A nanobody against the DUF2922 domain-containing protein of Oceanobacillus

The surface that this nanobody covers on the DUF2922 domain-containing protein of Oceanobacillus is made of one side of a helix, a neighboring strand and the loops around them. It mixes aromatic and aliphatic side chains with polar and acidic ones. None of the binders described here has been made or assayed, so every structure and every effect on binding is a prediction.

Target sequence: MKITYSILYKNGHEDIVVQPLNDDNFKRIQKINGVIQTSIENNLDGRVTIGDESTDVKTIRLSEVARVHYQFSEE

Starting nanobody sequence: QVQLQESGGGLVQAGGSLRLSCAASGTIFLILSKGWYRQAPGKERELVASIFSSGSTNYADSVKGRFTISRDNAKNTVYLQMNSLKPEDTAVYYCAVQRIVNPSSLEYYTYWGQGTQVTVSS

In silico complex, binder last:
């Protein structure tokens, strides 16, 4: 299973980030998703790092985010 | 909501084998994990084996090397092959499924079957 984040920034740019979801990272990703939601709802300046661990990650400044779309796949 | 139906329980001699099956129906997408739990009389329900959506498996120490969890995704079915059964394995065995109910928070709900009795005689 993986999550694809589609991140729309306030300036109109978009990032797409693929996050693997497994036993080892499930709780960490739950916490990250909570930070995303809280920061967007309250317009807070938070940061999260998401992606394929040490090989393809992005650090996202949440105060610049307008919307996050979550898509799941069973791969 | 997910509905779970266990089968394959029964009475077996020590050293014998049983295969439990659990068929899932209803809302069977966003399934995080599937598993088997057991509860012996006077004891708390305990994890026996689980399989995560990635295929990664986890076993209780007491069943490692004797029990094998597997799945058939096309049939929405999870199995527990129980070999070298011991009287201590006597319990009601429950199928469980964890389904993500909020994609953004990754909140999940655990759905339970009604259980199937496994009795291992000496």
């Amino acid at each position: 299973m993986k999550i694809t984040y589609s991140i729309l920034y306030k300036n109109g740019h978009e990032d797409i980030v693929v996050q693997p979801l497994n036993d080892d990272n499930f709780k960490r990703i739950q916490k990250i998703n909570g930070v995303i939601q809280t920061s967007i709802e309250n317009n807070l300046d938070g940061r999260v790092t998401i992606g394929d661990e040490s090989t393809d990650v992005k650090t996202i400044r949440l105060s610049e985010v307008a919307r996050v779309h979550y898509q799941f796949s069973e791969e | 909501q997910v509905q779970l139906q266990e089968s394959g329980g029964g009475l077996v001699q020590a050293g014998g084998s049983l295969r439990l099956s659990c068929a899932a129906s209803g809302t069977i997408f966003l399934i995080l994990s599937k598993g088997w739990y057991r509860q012996a009389p006077g004891k708390e329900r305990e994890l026996v084996a689980s399989i995560f959506s990635s295929g990664s498996t986890n076993y209780a120490d007491s069943v490692k090397g004797r029990f094998t969890i597997s799945r058939d995704n096309a049939k929405n079915t999870v199995y527990l092959q129980m070999n070298s059964l011991k009287p201590e394995d006597t319990a009601v065995y429950y199928c469980a499924v964890q389904r993500i109910v909020n994609p953004s928070s990754l909140e999940y709900y655990t759905y339970w079957g009604q259980g199937t009795q496994v009795t291992v005689s000496s």

Residues are numbered sequentially along each chain, without an antibody numbering scheme. At the start, the binder's CDR3 lies against target Phe26, Tyr70 and Phe72, CDR1 also touches both phenylalanines, and CDR2 reaches the target loop around Asp23. Every swap is made in the binder, and each mutant is compared with the working design, the best one so far.

With p.Pro103Phe/p.Ser104Pro in CDR3, predicted affinity rises. Phe103 packs against target Phe72 as the proline did, now offering an aromatic ring. Pro104 keeps the backbone hydrogen bond to target Asn33 and the contact with Tyr70, and adds packing on Gln37. In CDR2, Ser54 gains a hydrogen bond to target Asp23, while Phe52 leaves target Asn22 and Phe26. A larger nonpolar surface and a restrained backbone may both help. The pair enters the working design.

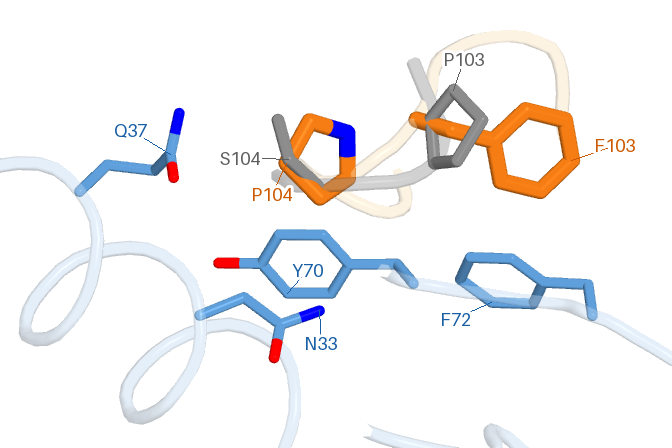
The swaps p.Pro103Phe/p.Ser104Pro beside target Asn33, Gln37, Tyr70 and Phe72, with old side chains in gray, new ones in orange and target residues in blue. Here and below, any dashes link polar atoms that lie close in one sampled model; only those that persist from model to model count as bonds in the text.

The mutant p.Leu32Glu/p.Ser53Gly/p.Leu106Gly ranks far worse, and no reliable bound arrangement emerges. In the working design, CDR3 Leu106 nestles among target Ile3, Leu21, Phe26, Ile29, Gln30 and Phe72, with a backbone hydrogen bond to Gln30. Glycine would leave that largely hydrophobic site empty. In CDR1, glutamate brings a charge to where Leu32 rests on target Phe26, whereas CDR2 Ser53 only grazes target Met1. The two lost leucines are the likelier causes.

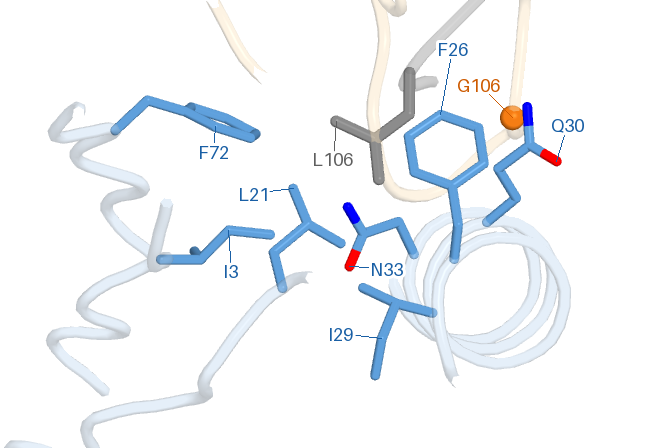
The swap p.Leu106Gly, laid onto the working design's pose, among target Ile3, Leu21, Phe26, Ile29, Gln30 and Phe72.

For p.Leu32Tyr/p.Leu106Val, predicted affinity falls steeply and the binder's placement becomes uncertain. Both new side chains can make nonpolar contacts, so shape may matter here. Valine is shorter than leucine and branches next to the backbone, while tyrosine needs more room beside target Phe26.

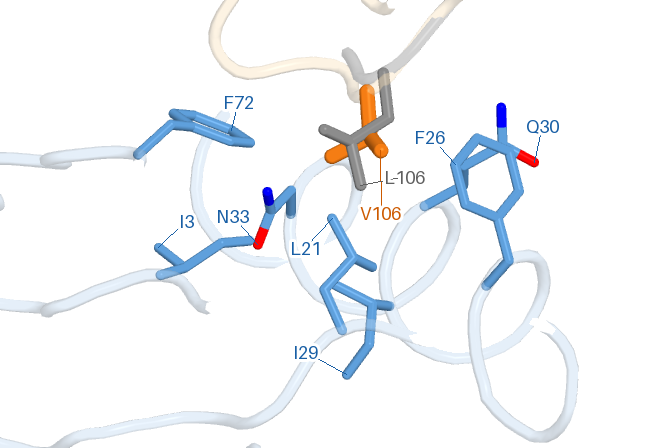
The swap p.Leu106Val with target Ile3, Leu21, Phe26, Ile29, Gln30 and Phe72.

The combination p.Leu30Val/p.Ile31Val/p.Phe103Tyr is strongly disfavored by the calculation, which cannot place it with confidence. In the working design, CDR1 Leu30 packs on target Glu74 and forms a backbone hydrogen bond to it, and Ile31 brushes target Met1. The valines shorten both side chains, while Tyr103 adds a hydroxyl near target Phe72. The old contacts do not explain so large a loss from such modest swaps.

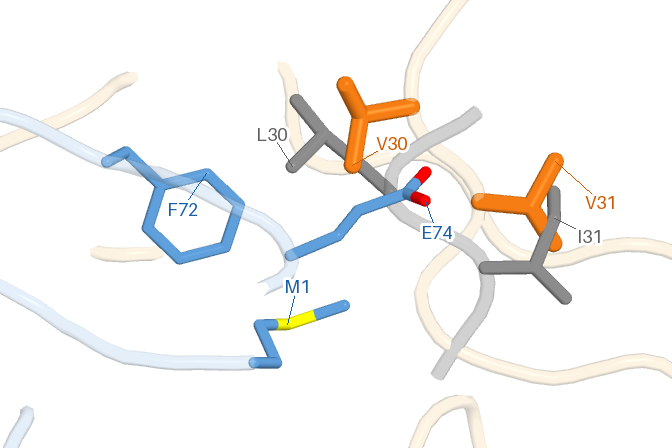
The swaps p.Leu30Val/p.Ile31Val near target Met1, Phe72 and Glu74.

The pair p.Ile31Gln/p.Pro104His ranks much worse and yields no dependable model of the complex. Ile31 has little contact to lose, but Pro104 sits against target Gln37 and Tyr70. Histidine is bulkier, more polar and less restrained than proline, and may fit poorly there.

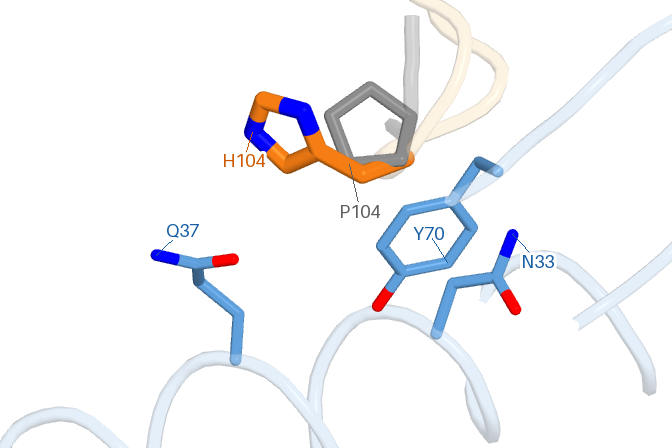
The swap p.Pro104His beside target Asn33, Gln37 and Tyr70.

With p.Ser54Val/p.Phe103Tyr/p.Leu106Val, predicted affinity drops sharply, and the binding mode is unresolved. Valine lacks the hydroxyl that Ser54 can offer target Asp23. The other two swaps alter the binder's packing around target Phe72, and each has already appeared in a poorly ranked mutant, so the cause cannot be assigned.

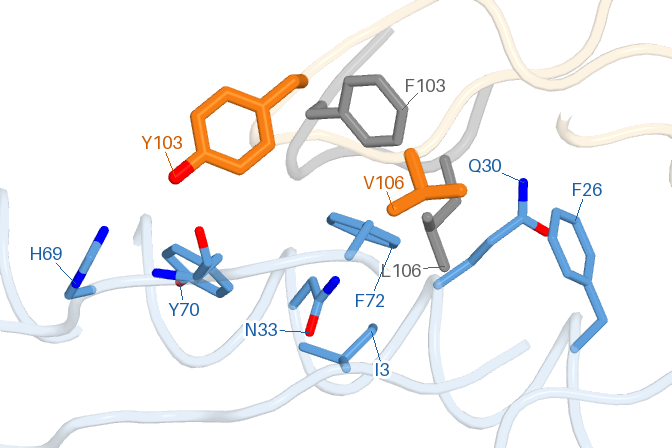
The swaps p.Phe103Tyr/p.Leu106Val, laid onto the working design's pose, with target Ile3, Phe26, Gln30, Tyr70 and Phe72.

The mutant p.Phe52Tyr/p.Ser54Met/p.Pro104Ala is heavily disfavored by the calculation and has no trustworthy pose. Phe52 and Ser54 both meet target Asp23 in the working design. Tyrosine preserves the ring of the first, but methionine replaces the small hydrogen-bond donor of the second with a long nonpolar chain. Ala104 gives up the proline ring that packs on target Gln37 and Tyr70. Any of these could contribute.

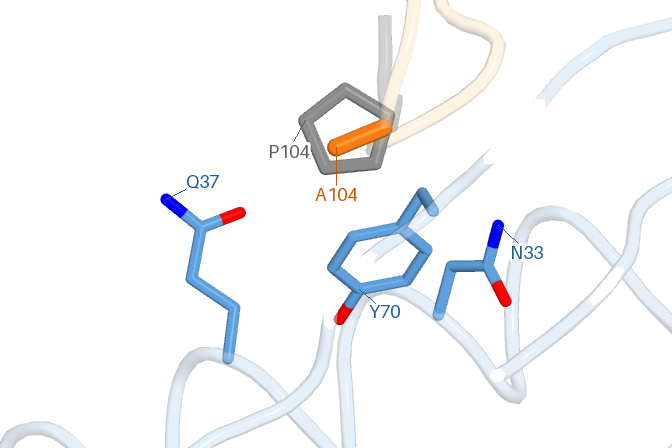
The swap p.Pro104Ala with target Asn33, Gln37 and Tyr70.

For p.Ser53Thr/p.Leu106Arg, predicted affinity falls a long way, with no settled position on the target. Threonine is a small change at a site that hardly meets target Met1. Arginine is the more probable culprit, since it would carry a charge in among target Leu21, Phe26, Ile29 and Phe72.

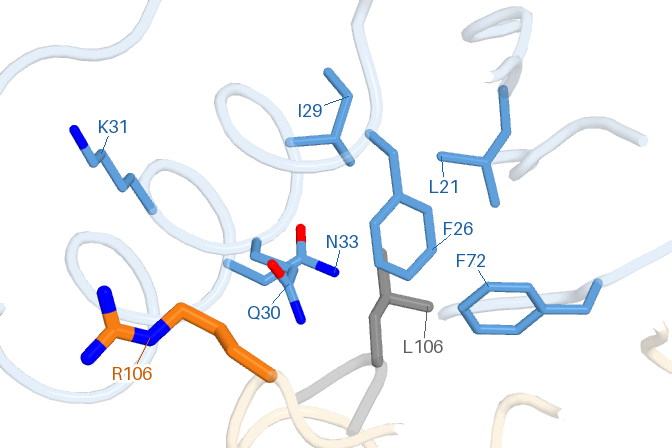
The swap p.Leu106Arg, laid onto the working design's pose, among target Leu21, Phe26, Ile29, Gln30 and Phe72.

The pair p.Ser53Met/p.Leu106Val ranks far worse, again without a credible complex. Methionine adds bulk near target Met1. Val106 has now accompanied large losses with different partners, which suggests, without isolating it, that valine cannot match leucine's reach into the target's hydrophobic site.

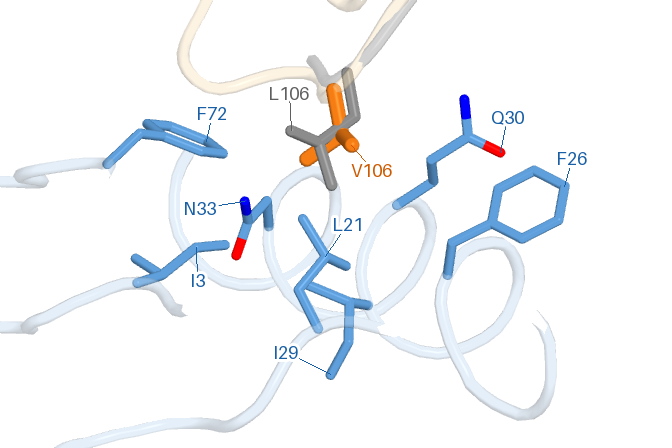
The swap p.Leu106Val amid target Ile3, Leu21, Phe26, Ile29, Gln30 and Phe72.

With p.Phe103Tyr/p.Leu106Tyr, predicted affinity declines greatly and the docking is uncertain. Both original residues press on target Phe72. A rigid ring with a polar tip may be hard to accommodate where Leu106 fits, although Tyr103, present in other poorly ranked mutants, could share the blame.

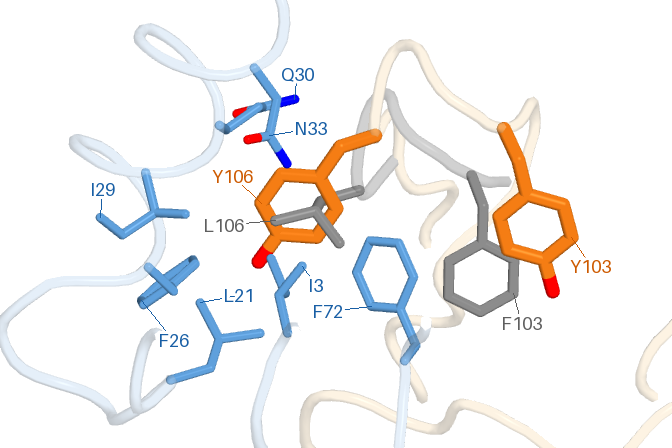
The swaps p.Phe103Tyr/p.Leu106Tyr with target Ile3, Leu21, Phe26, Ile29, Gln30 and Phe72.

The mutant p.Ser33Ala/p.Pro104Ser is disfavored by the calculation. Binder position 33, in CDR1, makes no stable contact with either side chain. The restored Ser104 keeps the backbone bond to target Asn33 and the packing on Tyr70, but loses Gln37. CDR2 also reverts, as Phe52 returns to target Asn22 and Phe26 and Ser54 releases target Asp23. This points to a real contribution from Pro104, though an indirect effect of Ala33 remains possible.

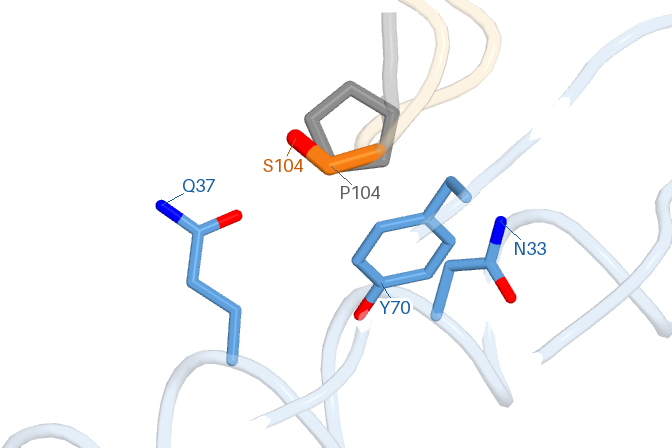
The swap p.Pro104Ser beside target Asn33, Gln37 and Tyr70.

For p.Ser53Leu/p.Ile100Glu, predicted affinity falls markedly, and no convincing pose is found. CDR3 Ile100 lies on target Phe26 in the working design, and a carboxylate would probably pay heavily for shedding water against that ring. Leu53 also enlarges a residue that only skims target Met1.

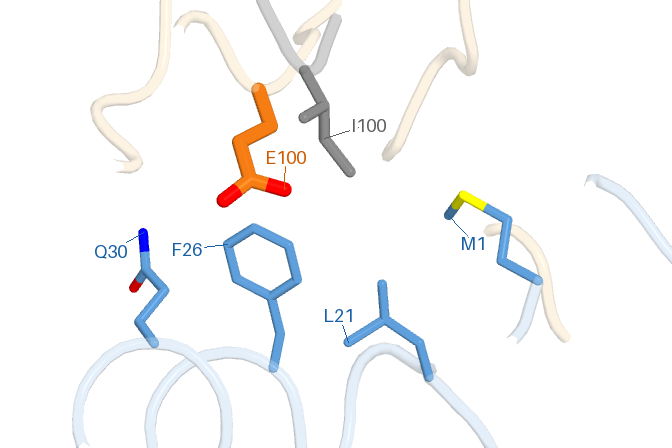
The swap p.Ile100Glu, laid onto the working design's pose, near target Met1, Leu21, Phe26 and Gln30.

The pair p.Leu30Thr/p.Ile31Met ranks worse. Thr30 retains the backbone hydrogen bond to target Glu74 but no longer packs on it, and Met31 makes only glancing contact with target Met1 and Glu74. Binder Phe52 gains target Asn22, while Ser54 loses its bond to target Asp23 and Pro104 leaves target Tyr70. A short side chain at binder position 30 may support this edge of the interface less well.

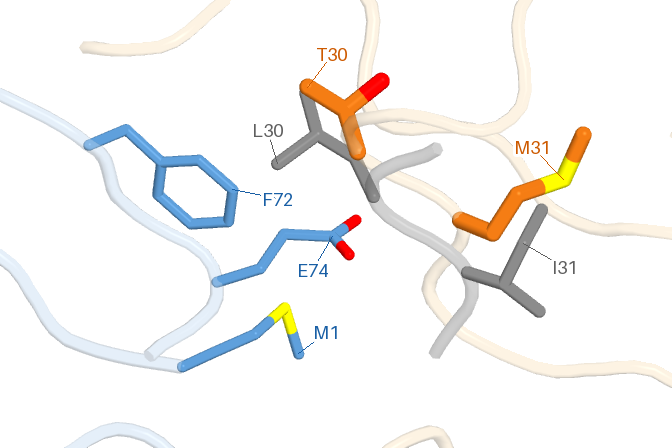
The swaps p.Leu30Thr/p.Ile31Met near target Met1, Phe72 and Glu74.

With p.Phe52Tyr/p.Glu107Ser, predicted affinity rises. Tyr52 packs on target Asp23 as phenylalanine did, and CDR3 position 107 stays peripheral, the serine grazing target Phe26 and Gln30. The packing shifts elsewhere: binder Leu30 gains target Met1, Leu32 gains Asp23 and Ile100 gains Leu21, while Leu106 loses its packing on target Leu21, Ile29 and Gln30. Removing a negative charge may help near an acidic target, but the direct contacts do not explain the gain. Both swaps are carried forward, and the result suggests that Tyr52 was not the main problem in its earlier mutant.

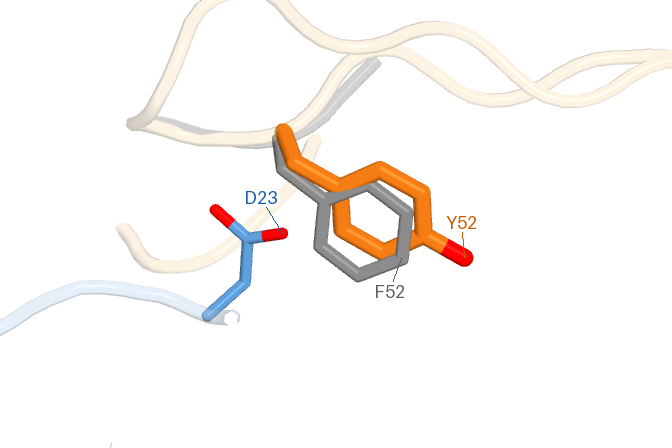
The swap p.Phe52Tyr beside target Asp23.

The mutant p.Phe29Val/p.Phe103Val is disfavored by the calculation. In CDR1, Phe29 packs on target Glu74, which valine scarcely reaches. Val103 still meets target Phe72, but with a smaller surface and no aromatic ring, a plausible cost. The newly acquired contacts of binder Leu30, Leu32 and Ile100 disappear, although Leu106 picks up target Ile3 and Leu21.

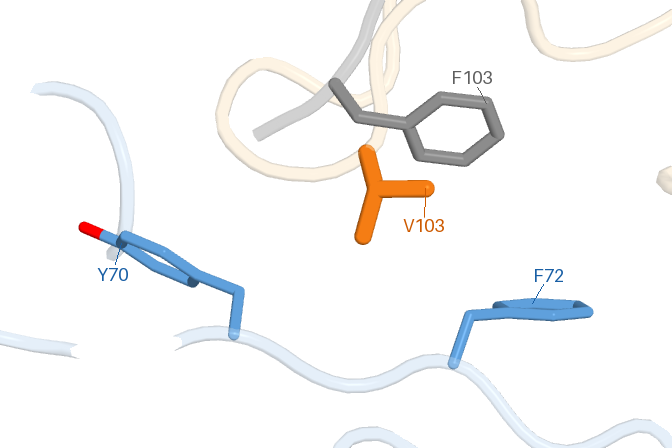
The swap p.Phe103Val with target Tyr70 and Phe72.

The combination p.Leu32Arg/p.Ile100Arg/p.Phe103Leu ranks much worse and cannot be docked reliably. In the working design, Leu32 covers target Asp23 and Phe26, and Ile100 covers target Met1, Leu21 and Phe26. Two arginines would crowd positive charge onto a mostly nonpolar patch, apparently without enough compensation from Asp23. Leu103 also removes the ring facing target Phe72.

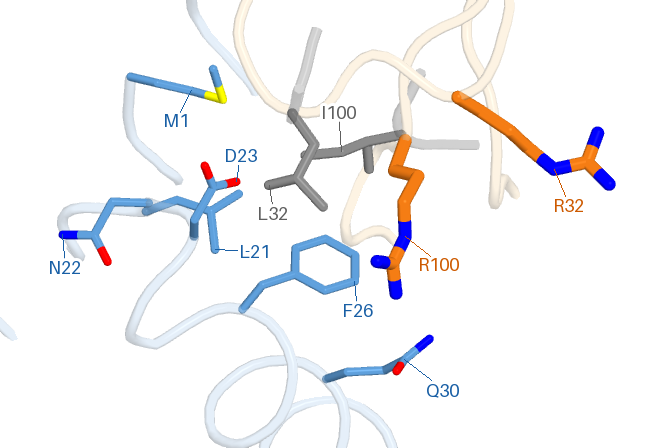
The swaps p.Leu32Arg/p.Ile100Arg near target Met1, Leu21, Asp23 and Phe26.

The mutant p.Phe29Ser/p.Leu30Tyr/p.Ser105Arg is favored by the calculation. Tyr30 keeps leucine's contacts with target Met1 and Phe72 and its backbone bond to Glu74. It adds packing on target Ser73 and Glu74 and hydrogen bonds to the backbone of Phe72 and Ser73. In CDR3, Ser105 only brushes target Gln30, Asn33 and Gln37, whereas Arg105 packs on Gln37 and forms a salt bridge with Glu41. Binder Leu106 also regains target Leu21. Ser29 largely gives up target Glu74, so the ring at that position appears dispensable here. Tyr30 and Arg105 both offer plausible reasons for the gain, and all three swaps are kept.

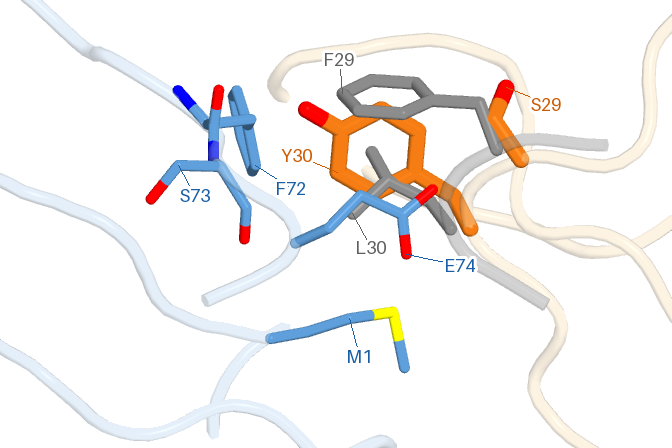
The swaps p.Phe29Ser/p.Leu30Tyr with target Met1, Phe72, Ser73 and Glu74.

This mutant is the best design overall. It ranks far better than the starting nanobody, its interface is predicted with confidence, and it carries p.Phe29Ser/p.Leu30Tyr/p.Phe52Tyr/p.Pro103Phe/p.Ser104Pro/p.Ser105Arg/p.Glu107Ser.

Final nanobody sequence: QVQLQESGGGLVQAGGSLRLSCAASGTISYILSKGWYRQAPGKERELVASIYSSGSTNYADSVKGRFTISRDNAKNTVYLQMNSLKPEDTAVYYCAVQRIVNFPRLSYYTYWGQGTQVTVSS

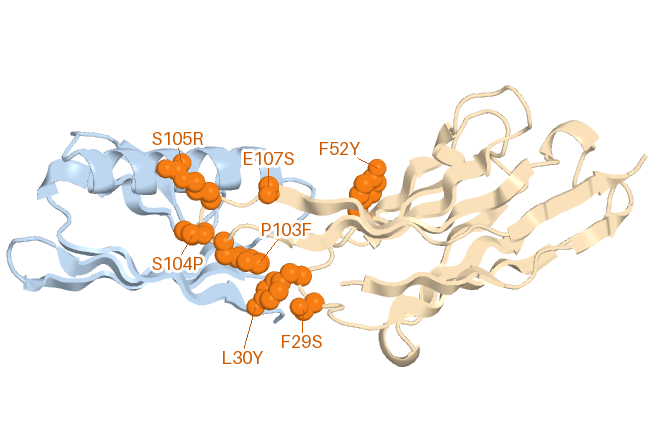
The final complex, with the target in pale blue, the binder in pale orange and side chains that differ from the start as orange spheres.

The predictions favor a binder that covers target Phe26, Phe72 and Leu21 with well-fitted nonpolar side chains: leucine at binder positions 32 and 106, isoleucine at 100 and phenylalanine at 103, with Tyr108 also resting on target Phe26. Proline at 104 suits the surface by target Gln37 and Tyr70. Around this center they favor polar groups with specific partners, namely tyrosine at 30 for the backbone of target Phe72 and Ser73, arginine at 105 for target Glu41, and serines at 53 and 54, next to an aromatic residue at 52, for target Asp23.

Because every mutant combines swaps, these preferences are inferences. The predictions argue most consistently against replacing binder Leu106, whether with something smaller, larger or charged, and against putting charge at 32 or 100. Mutants that replace Phe103 or Pro104, or shorten position 30, also rank worse. Charge appears best placed at the rim, where an opposite charge on the target is within reach.